The target is a stress-response A/B barrel domain-containing protein from Agaricomycetes.

Target sequence: MGIYHIVLIKFTAGTADEEIERWKEAALGLQEKIPVIKKVEVGKKIPHPFDQGWDNAVIFHFGGVDEMQSYFPHHEHIAYQKAFSSIIQDRLCFDFDVE

Starting nanobody, numbered sequentially along the chain: QVQLVESGGGLVQAGDSLRLSCAASGRTFSRYWMGWFRQALGKEREFVAVISDNGIMRYYTDSVKGRFTISRDNAKNTVYLQMNSLKPEDTAVYYCARLRQDFWIYLDTDEAGDYWGQGTQVTVSS

Computed backbone of the complex, before any changes:
């Protein structure tokens, strides 16, 4: 039960694997820094003919819309976005509520 | 190409209300977050309010919370700013913007938006 904030990511061409791993660690670390986040999940892409070139995903779980709403302007979220802005070419955000 | 045109500004007295409108051209208005920003004489442009593409998420700068309301009508490609209980400190040129995906990291700059209107003057006399 709750909100899933799903972010698909395309990395900038030529981004080193080490930088991608730093991104994964930082995304997972948001769970400890921002109390309204119930869980963060980042995994390994399984290639699919319909993935449309998306390179990876991160999933944030929140208790509700108010909690997710407080996450977006949170200073740790903004710092995380700033730290990795150069390696993220594009995002697709999809939010949905799971009963 | 997107054009944004603000309207509804003017000279009012403290305590009055105004409603600003921002008309957007283009077929993709409903897929973007929109924002209102303002710039007082001699100051930097500052964020006033932002609204998500479906209108559900709304954020305000602290000085306007409880007084200003952002809304949108996607059928009319229009964003609104209802400004109640106006104060002289609200005097500024108000700009509408279509926001970049990463706008939060640019919120205190003119890079938060990828398209901007020309602005509409709001003057609040004491």
């Amino acid at each position: 039960m709750g909100i899933y904030h799903i972010v698909l990511i395309k990395f900038t061409a030529g981004t080193a694997d080490e930088e991608i791993e730093r991104w994964k660690e930082a995304a997972l670390g948001l769970q400890e820094k921002i109390p309204v986040i119930k869980k963060v999940e980042v995994g390994k892409k399984i290639p699919h003919p319909f993935d449309q070139g998306w390179d990876n995903a991160v999933i944030f779980h929140f208790g509700g819309v108010d909690e997710m709403q407080s996450y977006f302007p949170h200073h740790e979220h903004i710092a995380y976005q700033k730290a990795f802005s150069s390696i993220i070419q594009d995002r697709l955000c999809f939010d949905f509520d799971v009963e | 190409q997107v054009q944004l045109v603000e309207s509804g500004g003017g000279l009012v007295q403290a305590g009055d209300s105004l409603r600003l409108s921002c008309a957007a051209s283009g077929r993709t208005f409903s897929r973007y977050w929109m924002g209102w920003f303002r710039q007082a004489l001699g100051k930097e442009r500052e964020f006033v309010a932002v609204i998500s593409d479906n209108g559900i998420m709304r954020y305000y700068t602290d000085s306007v919370k409880g007084r200003f309301t952002i809304s949108r009508d996607n059928a009319k490609n229009t964003v609104y700013l209802q400004m109640n209980s106006l104060k002289p400190e609200d005097t500024a040129v108000y700009y509408c913007a279509r926001l970049r995906q990463d706008f939060w990291i640019y919120l205190d700059t003119d890079e938060a938006g990828d398209y901007w209107g020309q602005g509409t003057q709001v003057t609040v006399s004491s």

All structures and binding effects here are computed predictions, not measurements.

## Variant 1: R58H and W104Q

The predicted outcome of R58H plus W104Q for engagement of the target is a loss. The edits shorten a basic side chain in CDR2 and replace a large CDR3 aromatic with a polar amide. Neither design settles into a reliable position on the target, so contacts cannot explain the difference. The starting nanobody remains the current lead.

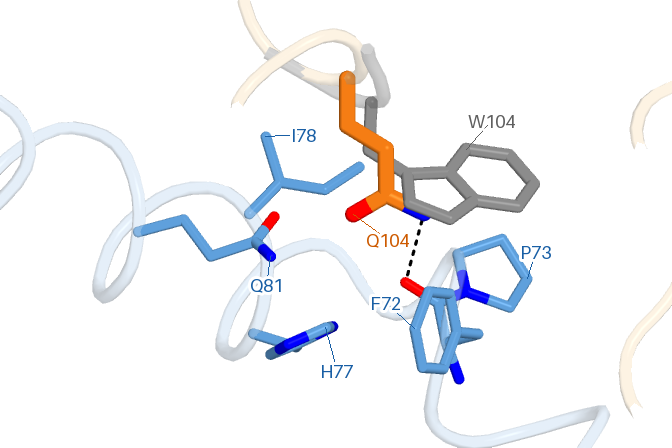
W104Q near target F72, P73 and I78, with the old side chain in gray, the new one in orange and target residues in blue. In every panel, a dashed line is a polar contact in that particular model; the text counts only contacts that most of the models share.

## Variant 2: M57Y and Y59D

M57Y with Y59D is likely detrimental to binding, relative to the current lead. In CDR2, a flexible hydrophobic side chain becomes a bulky ring, while a nearby ring becomes a short acid. Again there is no dependable model of the interface to interpret, and neither edit is kept.

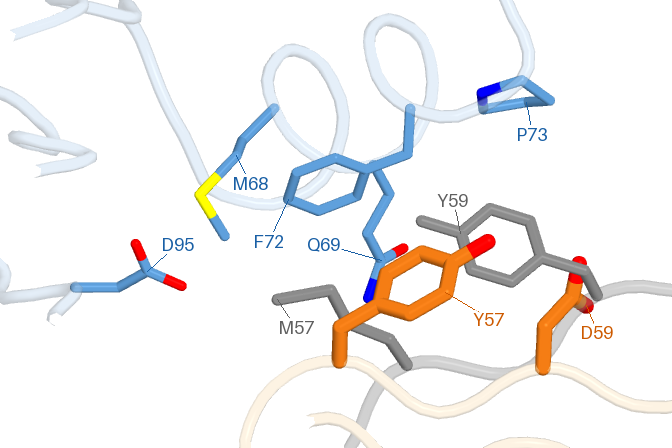
M57Y and Y59D near target M68, Q69, F72 and P73.

## Variant 3: R58T and Q101G

Swapped into the current lead, R58T and Q101G greatly boost predicted binding. The nanobody now docks in a defined way: T58 in CDR2 hydrogen-bonds to target Q69, and G101 in CDR3 to target Q81, both helical residues.

Both bonds use the binder's backbone, so the smaller side chains may simply let the loops approach or adopt a suitable shape. Their contributions cannot be separated, and both edits carry forward.

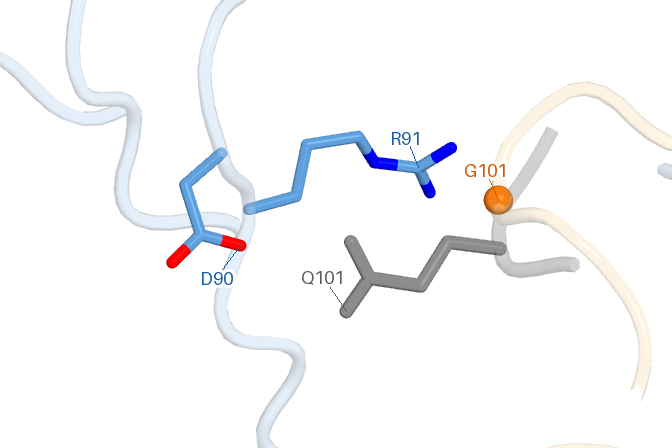
Q101G near target D90 and R91.

## Variant 4: G101F and T109S

The interface after G101F and T109S is predicted to be more stable. F101 keeps the backbone hydrogen bond to target Q81 and lays its ring against target S85, I88 and R91. Binder D102 also comes into contact with target S85.

Position 109, also in CDR3, makes no lasting contact with either side chain. Filling the space beside glycine is therefore the likelier explanation, though an indirect effect of T109S is possible. This variant becomes the current lead.

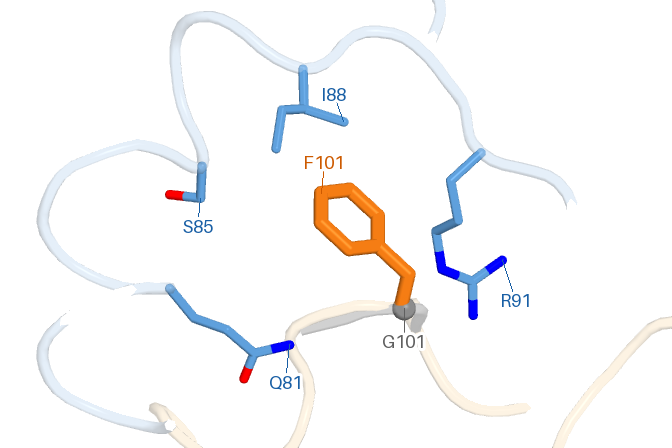
G101F near target Q81, S85, I88 and R91.

## Variant 5: D102N and W104F

For engagement of the target, D102N plus W104F brings a large predicted loss. In the current lead's CDR3, D102 rests against target Q81 and S85, while W104 covers a hydrophobic patch of target F72, P73 and I78. The variant no longer docks reliably.

Both edits look conservative, but one removes a charge and the other shrinks a ring system. Either could be responsible, and both are dropped.

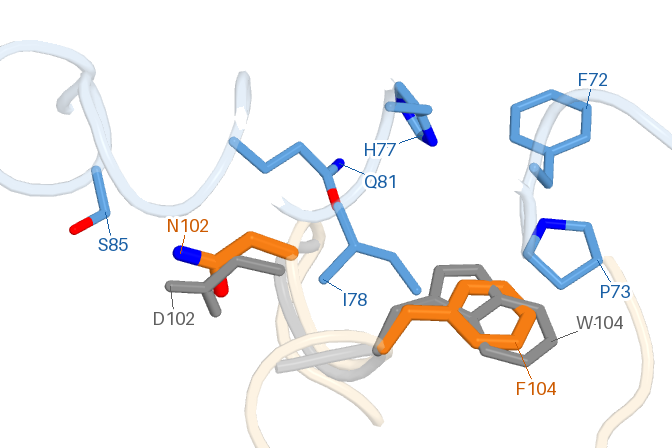
W104F and D102N near target F72, P73, I78, Q81 and S85.

## Variant 6: Y59R and F101R

Relative to the current lead, Y59R with F101R is likely very detrimental to binding. Binder Y59 had been touching target Q69 and P73 and hydrogen-bonding to the Q69 backbone, while F101 lay against target S85, I88 and R91.

With two arginines, no convincing complex forms. Losing both rings probably costs packing, and R101 might also be repelled by target R91. The pair is rejected.

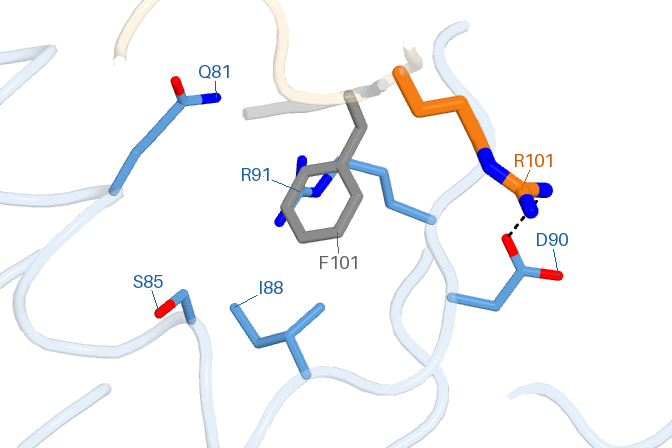
F101R near target S85, I88, D90 and R91.

## Variant 7: I105D

Introduced into the current lead, I105D boosts predicted binding. The CDR3 isoleucine sat against target Q81 and K82, whereas aspartate forms a salt bridge with K82. A complementary charge seems to suit this polar stretch of helix better than a hydrocarbon does.

Elsewhere, binder R31 gains contact with target W54, and binder F101 loses contact with target I88. I105D joins the current lead.

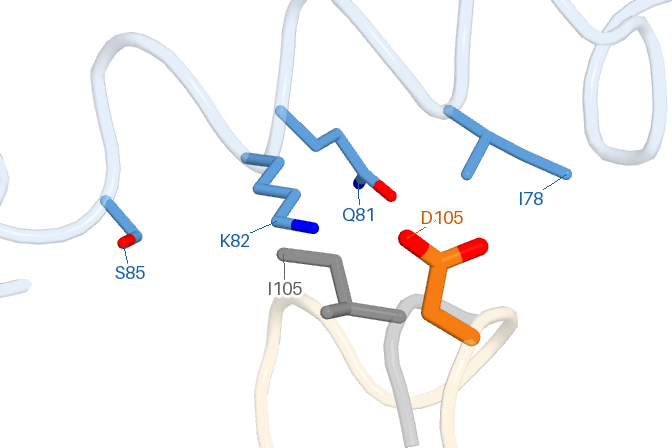
I105D near target Q81 and K82.

## Variant 8: M57K and W104Y

After M57K and W104Y, the modelled interface is much less stable. Binder M57 had nestled against target M68, Q69 and F72, with W104 also reaching F72 along with P73 and I78. The variant has no dependable placement.

Lysine brings charge to a largely hydrophobic spot, and tyrosine cannot reproduce tryptophan's shape. Either might disrupt the packing around target F72, and neither is kept.

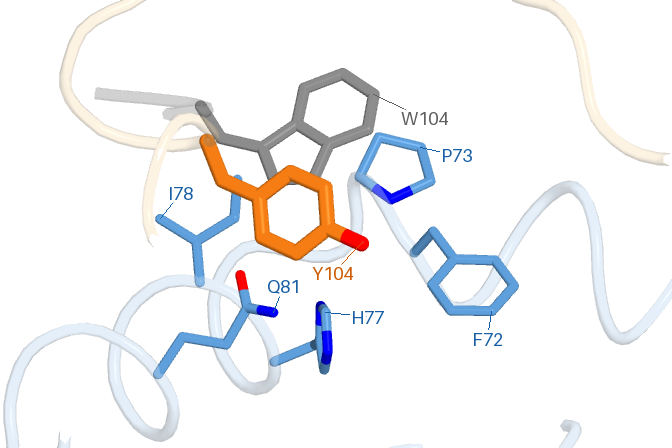
W104Y near target F72, P73 and I78, with the variant laid onto the earlier design's pose.

## Variant 9: N54A

The predicted result of N54A is a large loss of target engagement. This CDR2 asparagine hydrogen-bonds to D95 on a target strand, while alanine makes no persistent contact.

Other contacts shift too. Binder R31 leaves target W54 and bonds to the target R91 backbone, and binder D102 leaves target S85. New contacts from binder I56 to target V65 and binder D105 to target I78 do not compensate. The asparagine's bond probably helps hold the nanobody in register, and N54 stays.

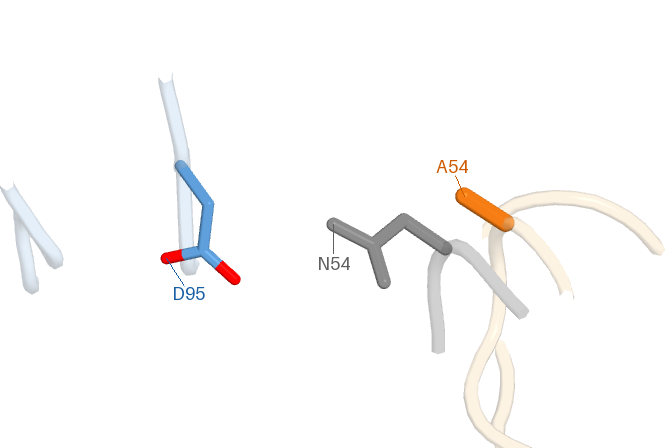
N54A near target D95.

## Variant 10: R31T and T58K

R31T with T58K is likely detrimental to binding compared with the current lead. In CDR1, R31 lies against target W54 and forms a salt bridge with target D90. Threonine lacks the reach and charge for this, and only grazes target R91 and L92.

K58 preserves the backbone bond to target Q69, and binder F101 regains target I88. That points to R31T as the likelier cause, without isolating it. Both edits are discarded.

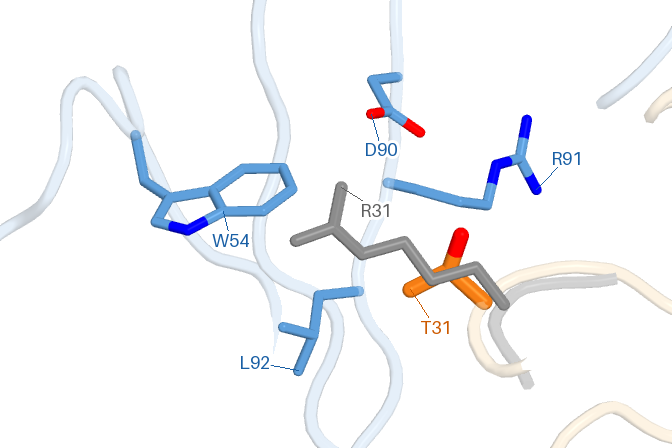
R31T near target W54, D90, R91 and L92.

## Variant 11: I56L

Placed in the current lead, I56L improves predicted binding. The CDR2 isoleucine has no consistent target contact, and leucine only brushes target M68 and D95.

Such light contact does not explain much. Moving the side chain's branch point away from the backbone may ease the loop's conformation between binder N54 and M57, but that is an inference. The edit carries forward.

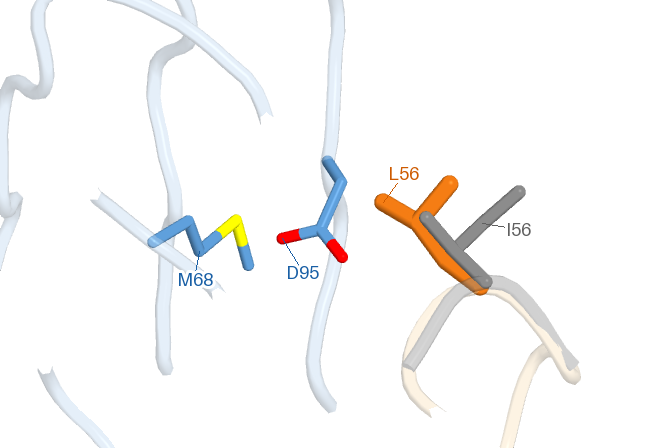
I56L near target M68 and D95.

## Variant 12: W104N

The interface after W104N is predicted to be far less stable. In the current lead, W104 covers target F72, P73 and I78 and hydrogen-bonds to the F72 backbone. Asparagine keeps only a faint contact with I78.

CDR3 also shifts: binder D102 trades target Q81 for F72, while F101 moves against target Q81 and S85, losing R91 and its backbone bond to Q81. This single edit suggests that the large indole anchors the loop, consistent with the paired losses involving glutamine, phenylalanine and tyrosine here. W104 is retained.

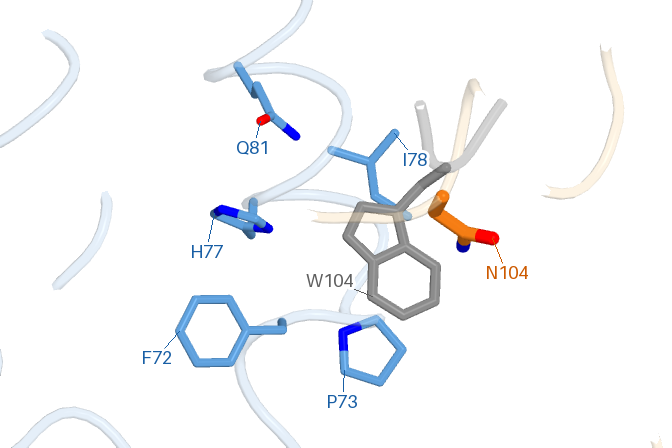
W104N near target F72, P73, I78 and Q81.

## Variant 13: M57L

For target engagement, the computed outcome of M57L is a loss. Leucine touches the same target residues as methionine, M68, Q69 and F72, and binder L56 gains target V65.

Farther away, however, binder R31 loses target W54, and binder D102 loses both its contact with target Q81 and its hydrogen bond to target S85. Branched leucine may seat the nanobody differently from slender, flexible methionine. M57 stays.

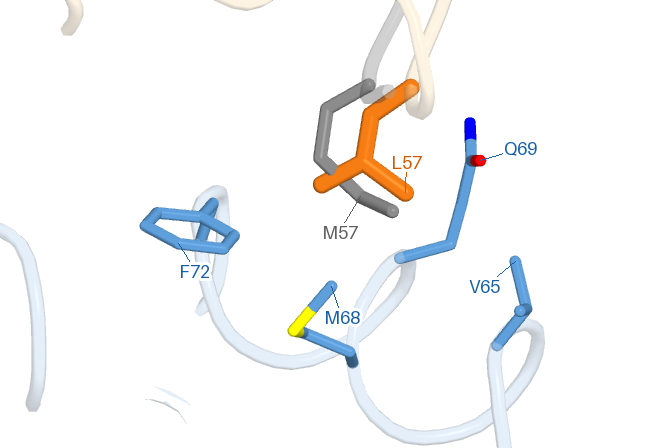
M57L near target V65, M68, Q69 and F72.

## Variant 14: R31T and F101D

Against the current lead, R31T with F101D is likely to be highly detrimental to binding. D101 forms a salt bridge with target R91, but gives up the ring's contacts with target I88, D90 and R91 and the backbone bond to Q81.

T31 loses arginine's interactions with target W54 and D90, and binder D102 pulls away from target Q81 and S85. The blame cannot be divided, but the new salt bridge does not offset the combined losses. Neither edit is kept.

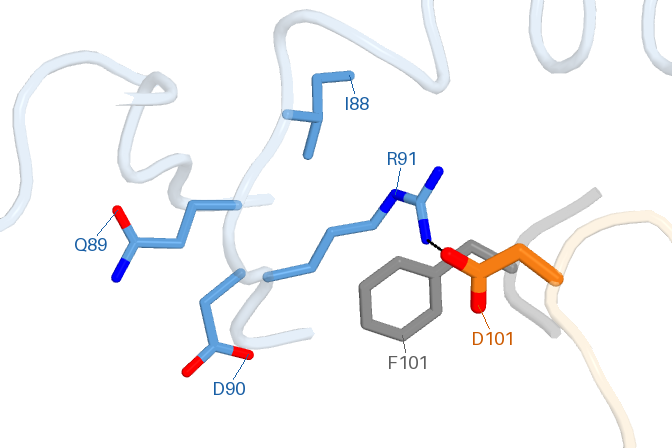
F101D near target I88, D90 and R91.

## Variant 15: Y59F

Swapped into the current lead, Y59F impairs predicted binding. The ring still meets target Q69 and P73 and now touches F72, but without the hydroxyl, the hydrogen bond to the target Q69 backbone disappears.

Binder W104 also loses its bond to the target F72 backbone. Tyrosine's hydroxyl plausibly helps position this part of the interface, so Y59 is retained.

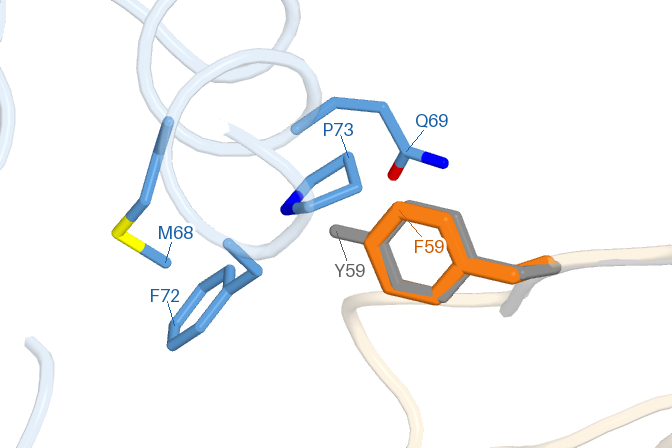
Y59F near target Q69, F72 and P73.

## Variant 16: L56A and F101N

With L56A and F101N, the interface is expected to be much less stable, and the variant cannot be placed reliably. Binder L56 had only skimmed target M68 and D95, whereas F101 contacted target I88, D90 and R91.

Losing the ring is a tempting explanation, but glycine at 101 allowed docking earlier, and variant 11 shows that position 56 matters. Either edit could contribute, and both are dropped.

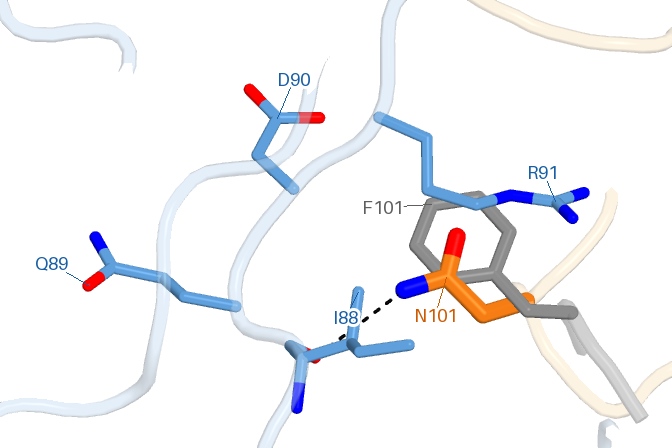
F101N near target I88, D90 and R91.

## Variant 17: Y59W

Y59W produces a large predicted loss of engagement. Where tyrosine fitted against target Q69 and P73 and bonded to the Q69 backbone, tryptophan leaves the nanobody without a well-defined binding mode.

The indole may be too bulky, and its hydrogen-bond donor sits in a different place. Together with Y59F, this suggests that aromatic character alone is insufficient. The current lead is unchanged.

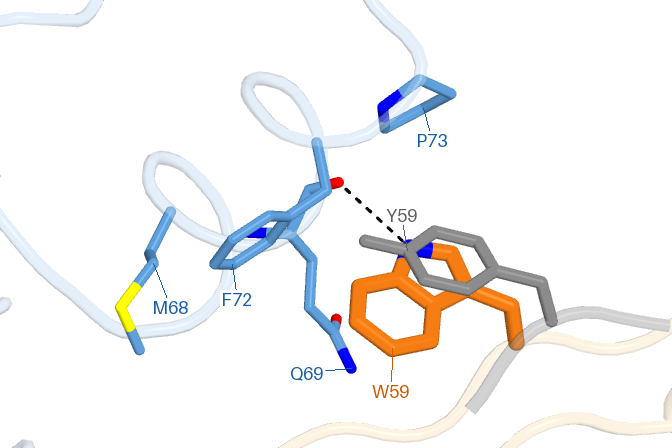
Y59W near target M68, Q69, F72 and P73.

## The overall best design

Variant 11 is the best design, carrying I56L, R58T, Q101F, I105D and T109S relative to the start. It has a confidently modelled interface and far better predicted binding than the starting nanobody.

Final sequence: QVQLVESGGGLVQAGDSLRLSCAASGRTFSRYWMGWFRQALGKEREFVAVISDNGLMTYYTDSVKGRFTISRDNAKNTVYLQMNSLKPEDTAVYYCARLRFDFWDYLDSDEAGDYWGQGTQVTVSS

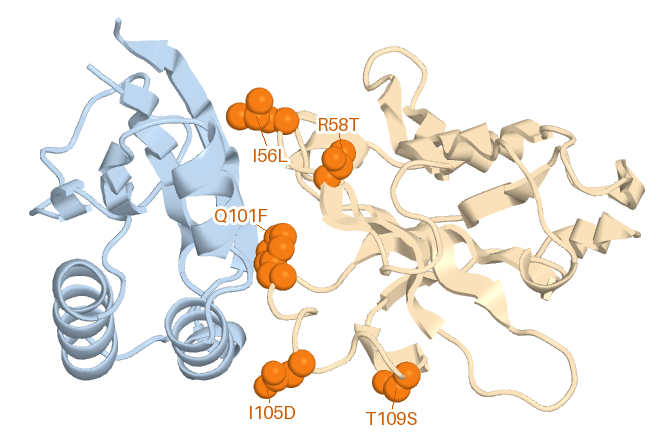
The whole final complex, with the target in pale blue, the binder in pale orange and side chains that differ from the start as orange spheres.

## What the target wants from a binder

The predictions favor close hydrophobic packing around target F72, supplied by binder W33, M57, and W104, with Y59 alongside. Single edits support flexible methionine at 57, tyrosine with its hydroxyl at 59, and a large indole at 104. W33 was never varied. Phenylalanine at 101 appears to suit the surface around target I88, D90 and R91, although that position was only changed in pairs.

Around this packing, the models favor matched polar partners: binder N54 with target D95, and binder D105 with target K82. Binder R31 with target W54 and D90, and binder D102 with target Q81 and S85, also look worth preserving, on evidence from paired edits. Binder T58 bonds to target Q69 through its backbone, and leucine is preferred to isoleucine at 56 despite little direct contact.

The predictions argue against shrinking W104, removing N54's amide, or replacing the packing residues with charged ones. Even conservative edits such as M57L and Y59F lower predicted binding, so this surface seems to need the right shape and hydrogen-bond geometry as well as the right class of side chain.